Binder variants against a bacterial SLATT domain-containing protein

The target is a SLATT domain-containing protein from bacteria; the sequence shown may be one domain of it.

Target sequence: MEKSLIDKELDELYKEVADGQERGEKVGSWRKIAAYSLKVVAAGGSLIVATGLLEPADQGIGIAVLLAIFADTISSNHKRLIAEVEAGYAFRALRSRVKGEFNREASPLYSAANTENESAVKELEQLKKRAHIALSDGIAEIRSKLEKSDIEALKALSLDQERSGLSGADPNA

Starting binder, the first working design: SIAIIVLSALLFILIIQLAYVKYSADYSDNPYAKEFAKENMKKLKKIMKILIKILKKQIKKEQ

Co-folded model of the target and the binder:
């Protein structure tokens, strides 16, 4: 009737995995838009520069720098998007693997556990503890990989600002 | 005109990028993802202000 502590913790871990999978799927819906964004900026930038659609040379240099910064920003967003989609795939795989393994091993025990056989109840608790460890470790690994990808993206953003001169072209100049 | 169409498309893409960055930040519990989103939003907003200024100037010129 009332859920045990391990059952509550497993429910929370499965929810965390499901939320991670859902995030990856929702972020994945932006993939085509992200690809088109890069193409539009590249084509638009080339068209502006090549044809002189915007008039003065002093604006042309500023626009070229602006477009380079914009393209770099979109590229950083795209790399991060891919990392989040891949994390979503990893969450799905984690859930499928752990759930499949648990169900396969727990299936023959349910009849005896329903009659309160102590050996079957203890074996089910061991399987639940194993699933808890697998989910906890898998979540931590996926989050660690995503965090490393986010640190790299942040570092790259800072370096691009230094090289592009956006910090130095800030309003105080 | 072609210039206005291109500038409007760039502004549209920038708005999409802002929406994505905000969406991603709202769903993140990772402090590095949140910091990336903050810096990226600042950068995109600066670009947006410049694009809007250029677009307004171009529209006036073609009127």
């Amino acid at each position: 009737m009332e859920k045990s502590l391990i059952d509550k913790e497993l429910d929370e871990l499965y929810k965390e995995v499901a939320d991670g999978q859902e995030r990856g799927e929702k972020v994945g819906s932006w993939r085509k838009i992200a690809a088109y964004s890069l193409k539009v900026v590249a084509a638009g930038g080339s068209l502006i520069v090549a044809t002189g659609l915007l008039e003065p040379a002093d604006q042309g240099i500023g626009i070229a720098v602006l477009l380079a910064i914009f393209a770099d920003t979109i590229s950083s967003n795209h790399k991060r998007l891919i990392a989040e989609v891949e994390a979503g795939y990893a969450f799905r795989a984690l859930r499928s693997r752990v759930k499949g393994e648990f169900n396969r091993e727990a299936s023959p025990l349910y009849s005896a556990a329903n009659t309160e056989n102590e050996s079957a109840v203890k074996e089910l608790e061991q399987l639940k503890k194993r699933a808890h460890i697998a989910l906890s470790d898998g979540i931590a690994e996926i989050r660690s990989k995503l965090e490393k990808s986010d640190i790299e993206a942040l570092k790259a953003l800072s370096l691009d600002q230094e090289r592009s001169g956006l910090s130095g072209a800030d309003p105080n100049a | 005109s072609i210039a206005i169409i291109v500038l409007s498309a760039l502004l549209f893409i920038l708005i999409i990028q802002l929406a994505y960055v905000k969406y991603s930040a709202d769903y993140s519990d990772n402090p590095y993802a949140k910091e990336f989103a903050k810096e990226n939003m600042k950068k995109l907003k600066k670009i947006m202000k410049i694009l809007i200024k250029i677009l307004k100037k171009q529209i006036k010129k073609e009127q």

The structures and the effects on binding described here were all computed, with each predicted complex judged at its interface, and none of them was measured.

1. The first variant was V21I/F36Q. On the binder's first helix, V21 only grazed target N77. On its second helix, F36 lay against R80, A153, L154 and L157 of the target. V21I/F36Q was predicted to bind far worse than the working design, which stayed as it was. The model gave no dependable placement for the new side chains, so their contacts are unknown. A likely factor is the swap of a large aromatic ring for a polar amide beside A153, L154 and L157, though the two mutations were not separated.

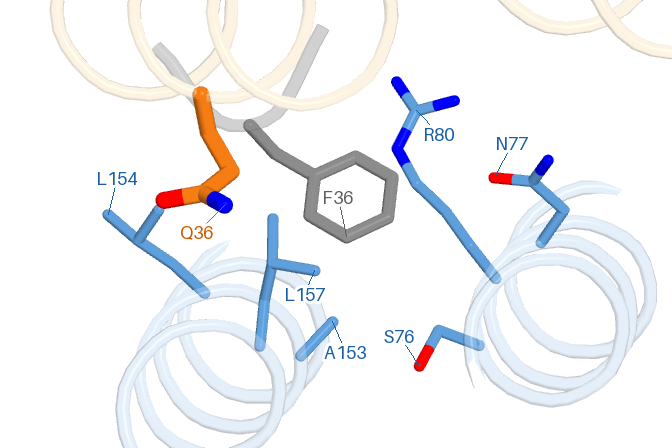
Close-up of F36Q, laid onto the earlier design's pose, with the old side chain gray, the new one orange and target residues including R80, A153, L154 and L157 blue. In every panel, a dashed line is a polar contact in that particular model; a bond that most other predictions lack is treated as absent in the text.

2. Next came Y32E/E35Q. Y32, in the loop between the binder's helices, packed against target E147 and I151, and E35, at the start of helix 2, touched L154. Predicted affinity following Y32E/E35Q turned out much lower, and neither mutation was kept. Again the pose was too uncertain to read new contacts. Y32E would put a negative charge near the target's own E147, which may have contributed; the part played by E35Q is unclear.

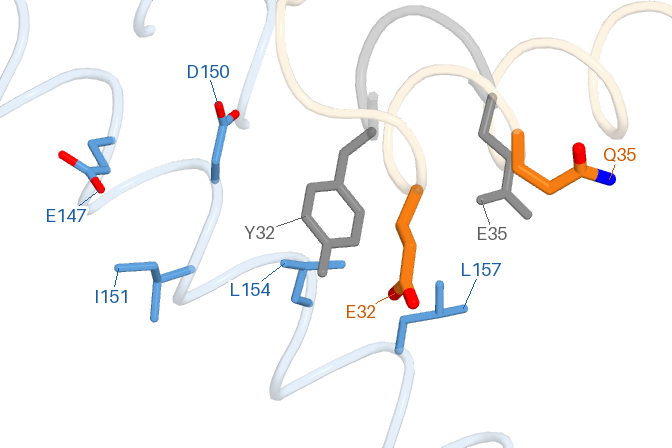
Close-up of Y32E and E35Q with target residues E147, D150, I151, L154 and L157.

3. The third variant, L10A/Y20F, changed two helix 1 residues. L10 sat against target V41, L67 and F70, while Y20 contacted W30, N77 and L81. With the working design as reference, the modelled affinity of the binder for the target fell sharply, and both original residues were retained. No reliable placement emerged for A10 or F20. Alanine is much smaller than leucine and would fill less of the apolar site around V41, L67 and F70, a plausible cause, but Y20F could also have mattered.

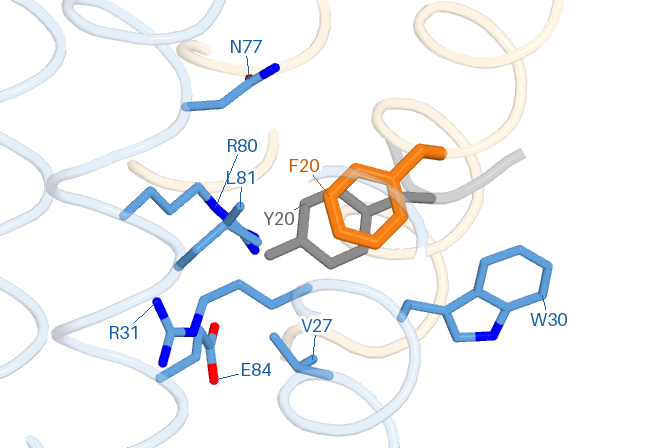
Close-up of Y20F with target residues including W30, N77, L81 and E84.

4. Y23R/I47L altered one residue on each helix. Y23 packed on target K26, and I47 on L66, I69 and F70. The variant was predicted to bind worse than the working design, so neither mutation was carried forward. R23 now lay on W30, and L47 kept L66 and I69 but lost F70. Elsewhere, binder K43 gained a salt bridge with target D160, which did not rescue the prediction. One possible reason is that R23 adds positive charge to a region already holding target K26.

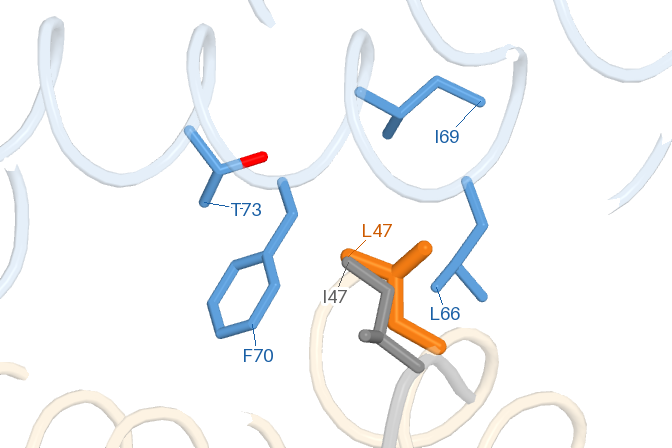
Close-up of I47L with target residues L66, I69, F70 and T73.

5. L10F/K43L returned to position 10, where leucine met V41, L67 and F70 of the target. K43, on helix 2, lay along I69, L157 and L166. Predicted affinity following L10F/K43L turned out higher, and both mutations entered the working design. F10 kept all three of leucine's contacts and added G44 and I48. L43 kept only I69, while Y32 gained L154 and I47 lost I69. The larger apolar surface of phenylalanine probably suits the site around residue 10, but the gain cannot be assigned to either mutation alone.

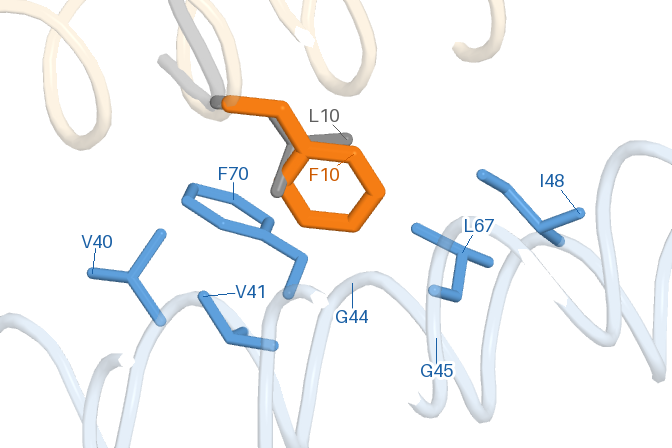
Close-up of L10F with target residues including V41, G44, I48, L67 and F70.

6. A3S/I50W followed. A3, near the start of helix 1, touched target L53, and I50, on helix 2, touched L66. With the working design as reference, computed affinity for the target decreased greatly, and the mutations were dropped. The prediction did not settle on a trustworthy position for S3 or W50. Tryptophan is much bulkier than isoleucine and may not have fitted beside L66, although the serine's effect was not tested separately.

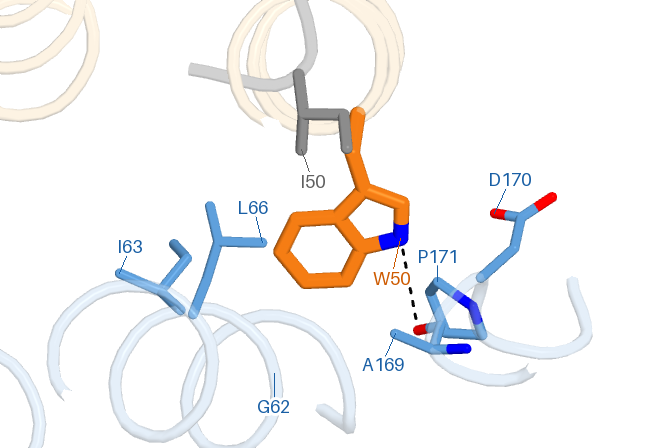
Close-up of I50W with target residues including I63, L66, D170 and P171.

7. In A3P/E39D, A3 again started on target L53. E39, on helix 2, packed on L157 and hydrogen-bonded to Q161. The variant was predicted to bind about as well as the working design, which was left unchanged. P3 moved its contact to T51, and D39 kept L157 but lost the hydrogen bond to Q161. Aspartate is shorter than glutamate, which may explain the lost bond; the result suggests that this bond contributed little, unless the proline offset its loss.

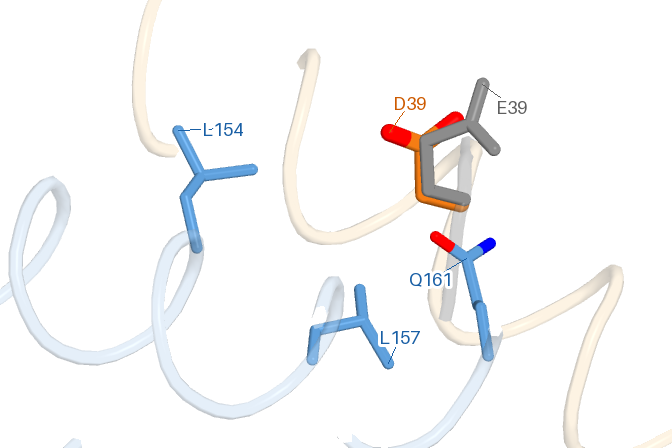
Close-up of E39D with target residues L154, L157 and Q161.

8. I54L was a single mutation near the end of helix 2, where I54 packed on target I63. Predicted affinity following I54L was essentially unchanged, and isoleucine stayed in the working design. L54 made the same contact with I63. The two side chains are similar in size and equally apolar, which fits the neutral result.

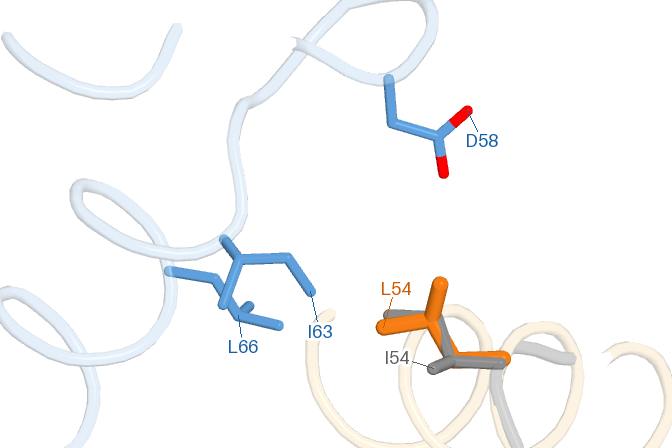
Close-up of I54L with target residues D58, I63 and L66.

9. Q17R, also made alone, changed a helix 1 residue that packed on target I74 and hydrogen-bonded to N77. Modelled affinity of the binder for the target dropped by a large margin relative to the working design, and Q17 was kept. No confident arrangement was found for R17. Because nothing else changed, the loss belongs to this mutation. Arginine is longer than glutamine and carries a charge, either of which may be poorly accommodated beside I74.

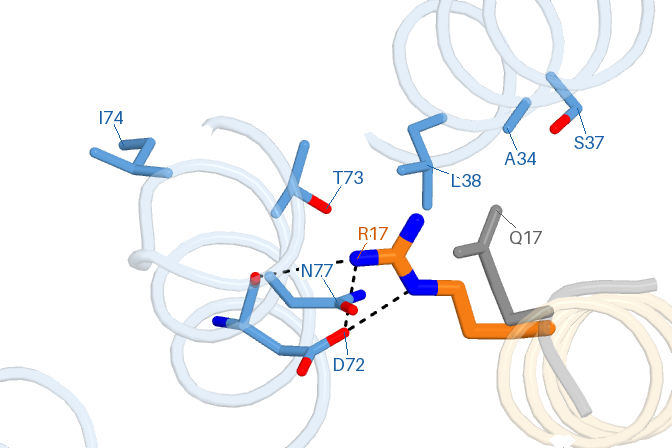
Close-up of Q17R with target residues including S37, T73, I74 and N77.

10. F10Q/S28L tested the phenylalanine acquired earlier. F10 contacted V41, G44, I48, L67 and F70 of the target; S28, in the loop, came only marginally near R23. The variant was predicted to bind far worse than the working design, so F10 and S28 both remained. The new side chains had no dependable pose. Glutamine is polar and lacks an aromatic ring, a poor match for an apolar site, though S28L may have added to the loss.

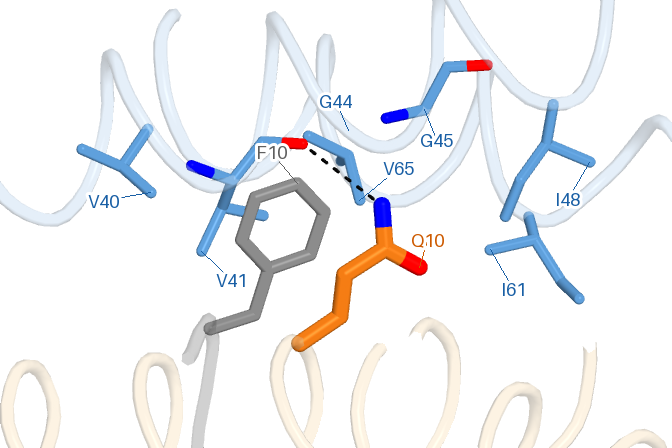
Close-up of F10Q with target residues including V41, G44, I48 and V65.

11. Y20F/V21F changed neighbors on helix 1. Y20 packed on target W30, N77 and L81, and its side chain hydrogen-bonded to the backbone of L81. V21 just brushed N77. Predicted affinity following Y20F/V21F came out much lower, and the working design kept Y20 and V21. The model offered no reliable contacts for the replacements. Phenylalanine has no hydroxyl and cannot make tyrosine's bond to L81, a reasonable partial explanation, but the added bulk of F21 is not ruled out.

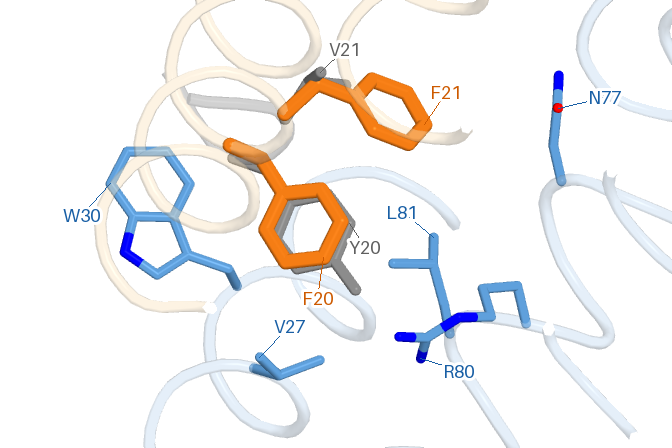
Close-up of Y20F and V21F with target residues V27, W30, N77, R80 and L81.

12. I13N/S28E paired a helix 1 residue with a loop residue. I13 packed against S37, V40 and F70 of the target, and S28 hardly touched R23. Compared with the working design, computed affinity for the target decreased strongly, and both mutations were discarded. Neither N13 nor E28 received a confident placement. Asparagine would bring a polar group to V40 and F70 in place of an apolar one, the likelier source of trouble, though S28E was not examined alone.

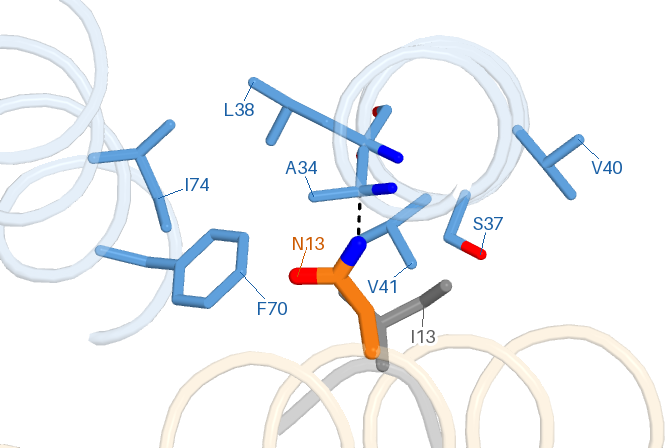
Close-up of I13N with target residues including S37, V40, F70 and I74.

13. F10R/K57L placed arginine where F10 met V41, G44, I48, L67 and F70 of the target. K57, near the end of helix 2, was only loosely near Q59. The variant was predicted to bind far worse than the working design, which did not change. Its pose was too uncertain to assign new contacts. A positive charge is costly to bury among apolar residues, and that probably counted against R10; any effect of K57L remains unresolved.

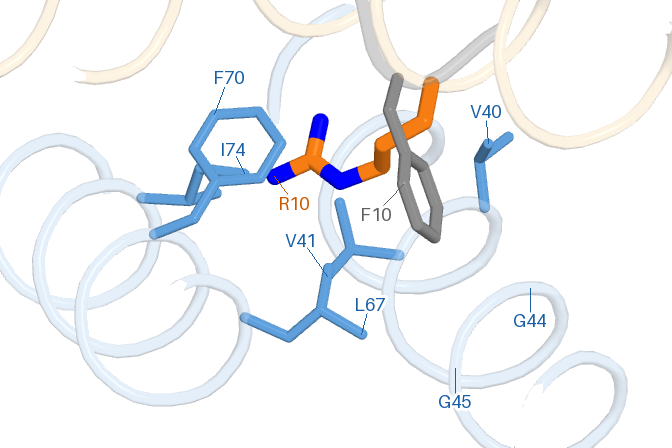
Close-up of F10R, laid onto the earlier design's pose, with target residues including V41, G44, L67 and F70.

14. L51F was a single mutation on helix 2, where L51 packed on target L66. Predicted affinity following L51F turned out higher, and F51 joined F10 and L43 in the working design. F51 kept the contact with L66 and reached F70 as well. With no other mutation present, the gain can be credited to this one, and the larger aromatic side chain offers a simple reason.

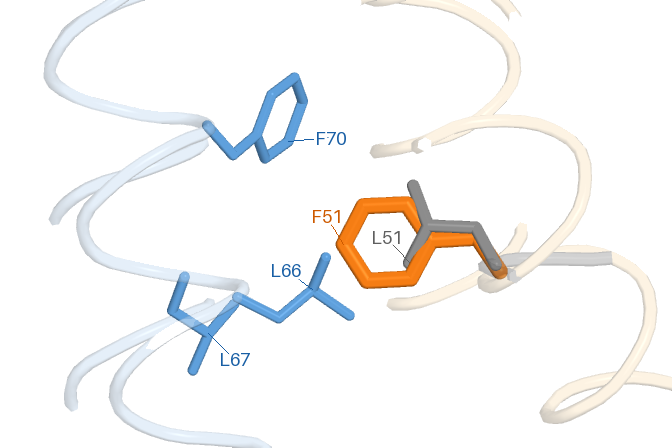
Close-up of L51F with target residues L66, L67 and F70.

15. F10K/I54M combined position 10, still in contact with V41, G44, I48, L67 and F70 of the target, with I54, which now packed on target L54 and A57. With the working design as reference, modelled affinity was greatly reduced, and both mutations were rejected. No placement of K10 or M54 could be trusted. Lysine, like arginine, would bring a charge into apolar surroundings, which probably weighed more than exchanging one apolar side chain for another at position 54.

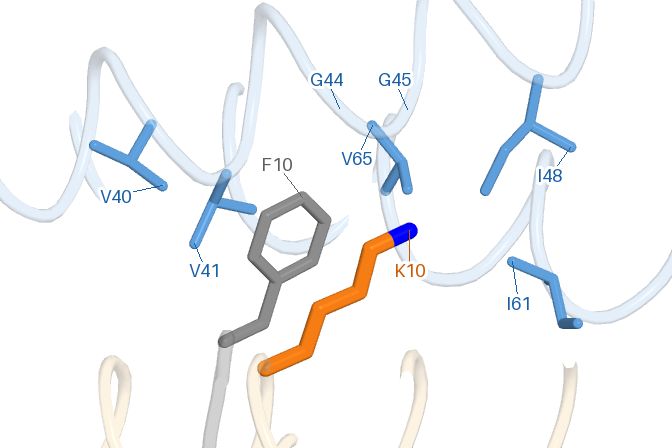
Close-up of F10K with target residues including V41, G44, I48 and V65.

16. Y32H/F36K changed two aromatic residues. Y32 packed on E147, I151 and L154 of the target, and F36 on R80, A153, L154 and L157. The variant was predicted to bind far worse than the working design, and Y32 and F36 were retained. The side chains again lacked a dependable pose. K36 would put a positive charge near target R80 and remove apolar surface from the leucines; H32 is smaller than tyrosine, but its own share is unknown.

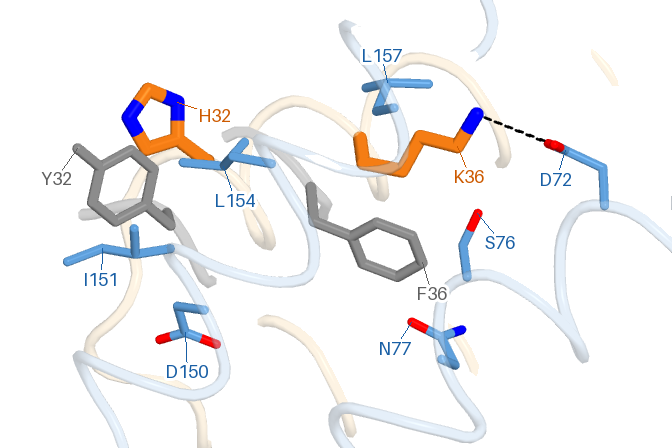
Close-up of Y32H and F36K with target residues including N77, D150, I151, L154 and L157.

17. In L14F/K46L, L14 on helix 1 packed on target F70, while K46 on helix 2 had no lasting contact with the target. Predicted affinity following L14F/K46L turned out lower, so neither mutation was adopted. F14 still met F70, and L46 gained L166 and P171. Contacts shifted elsewhere: I47 exchanged F70 for I69, and Y27 lost its backbone hydrogen bond to R23. The contacts do not clearly explain the decline; added apolar surface evidently was not enough.

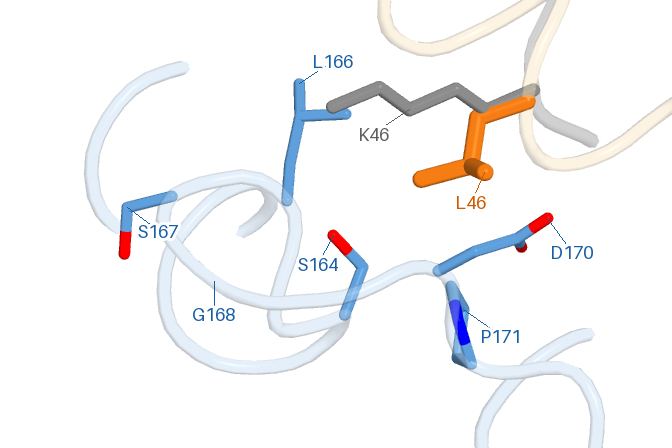
Close-up of K46L with target residues including L166, D170 and P171.

18. I2S/N40H came next. I2, at the start of helix 1, packed on target L47 and L53; N40, on helix 2, packed on L157 and hydrogen-bonded to N77. Computed affinity of the binder for the target was far below that of the working design, which stood. S2 merely grazed T51, and H40 packed on N77 and L157 without the hydrogen bond. F10 also lost F70, and I16 lost I33. Small, polar serine is a poor substitute for isoleucine's apolar contacts, but both mutations may have contributed.

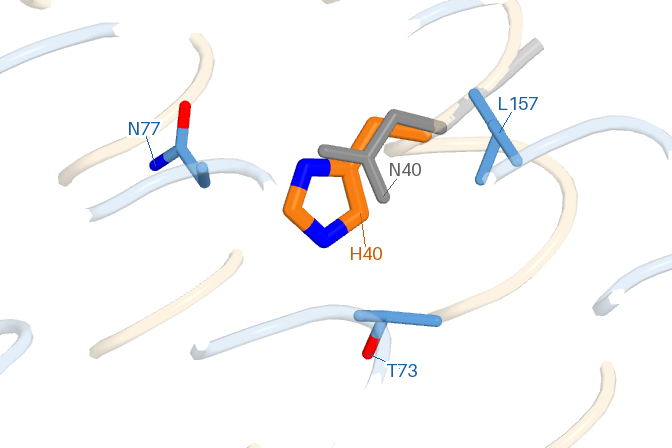
Close-up of N40H with target residues T73, N77 and L157.

19. D29N/L43I changed a loop residue and a helix 2 residue. D29 formed a salt bridge with target R143, and L43 packed on L157 and Q161. The variant was predicted to bind better than the working design, and both mutations were accepted. N29 lost the salt bridge but packed on G20, R23 and F91. Its side chain hydrogen-bonded to R23 and the backbone of G20, and its own backbone to E84. I43 kept both of L43's contacts. Removing a negative charge near E84 may have helped, although L43I was not isolated.

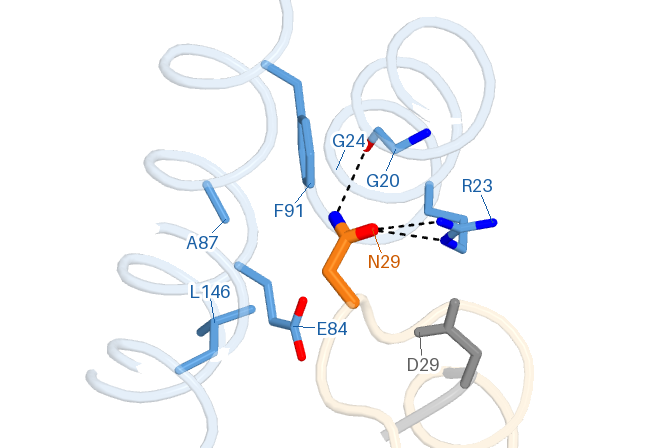
Close-up of D29N, the old binder laid onto the new pose, with target residues including G20, R23, E84 and F91.

The last variant is therefore the best design overall. It carries L10F, D29N, K43I and L51F relative to the start, and is predicted to bind far better than that sequence.

Final binder: SIAIIVLSAFLFILIIQLAYVKYSADYSNNPYAKEFAKENMKILKKIMKIFIKILKKQIKKEQ

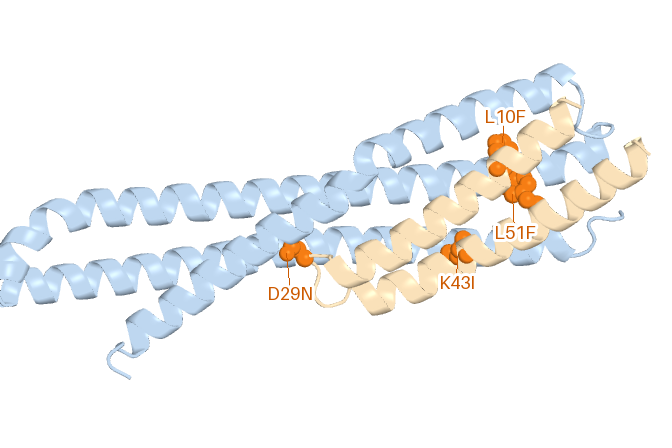
The whole final complex, target pale blue and binder pale orange, with the side chains that differ from the start shown as orange spheres.

What this target wants, according to the predictions, is an apolar surface running along both binder helices, with a few well-placed polar groups. Position 10 favors a large apolar side chain facing G44, I48, L67 and F70: phenylalanine arrived with a gain, while alanine, glutamine, arginine and lysine all came with large losses, each alongside another mutation. Position 51 gives the clearest positive lesson, since phenylalanine alone improved on leucine next to L66 and F70. Apolar residues are also favored at 2, 13 and 36, with less certainty because every test there was paired. Position 43 accepts leucine or isoleucine.

Polar residues matter where they have partners. Glutamine at 17 should stay, as arginine alone was strongly unfavorable. Tyrosine at 20 and asparagine at 40 look worth keeping for their bonds to L81 and N77, and asparagine at 29 for its network with G20, R23 and E84, though none of these was tested in isolation. Tyrosine at 32 also seems preferable to glutamate or histidine, with the same caution.

The predictions advise against placing charged or polar side chains in the apolar contacts, and against assuming that more bulk always helps: variants with tryptophan at 50, or with phenylalanine at 14 and leucine at 46, fared worse. Position 54 tolerates leucine in place of isoleucine, so it offers some freedom but little expected gain.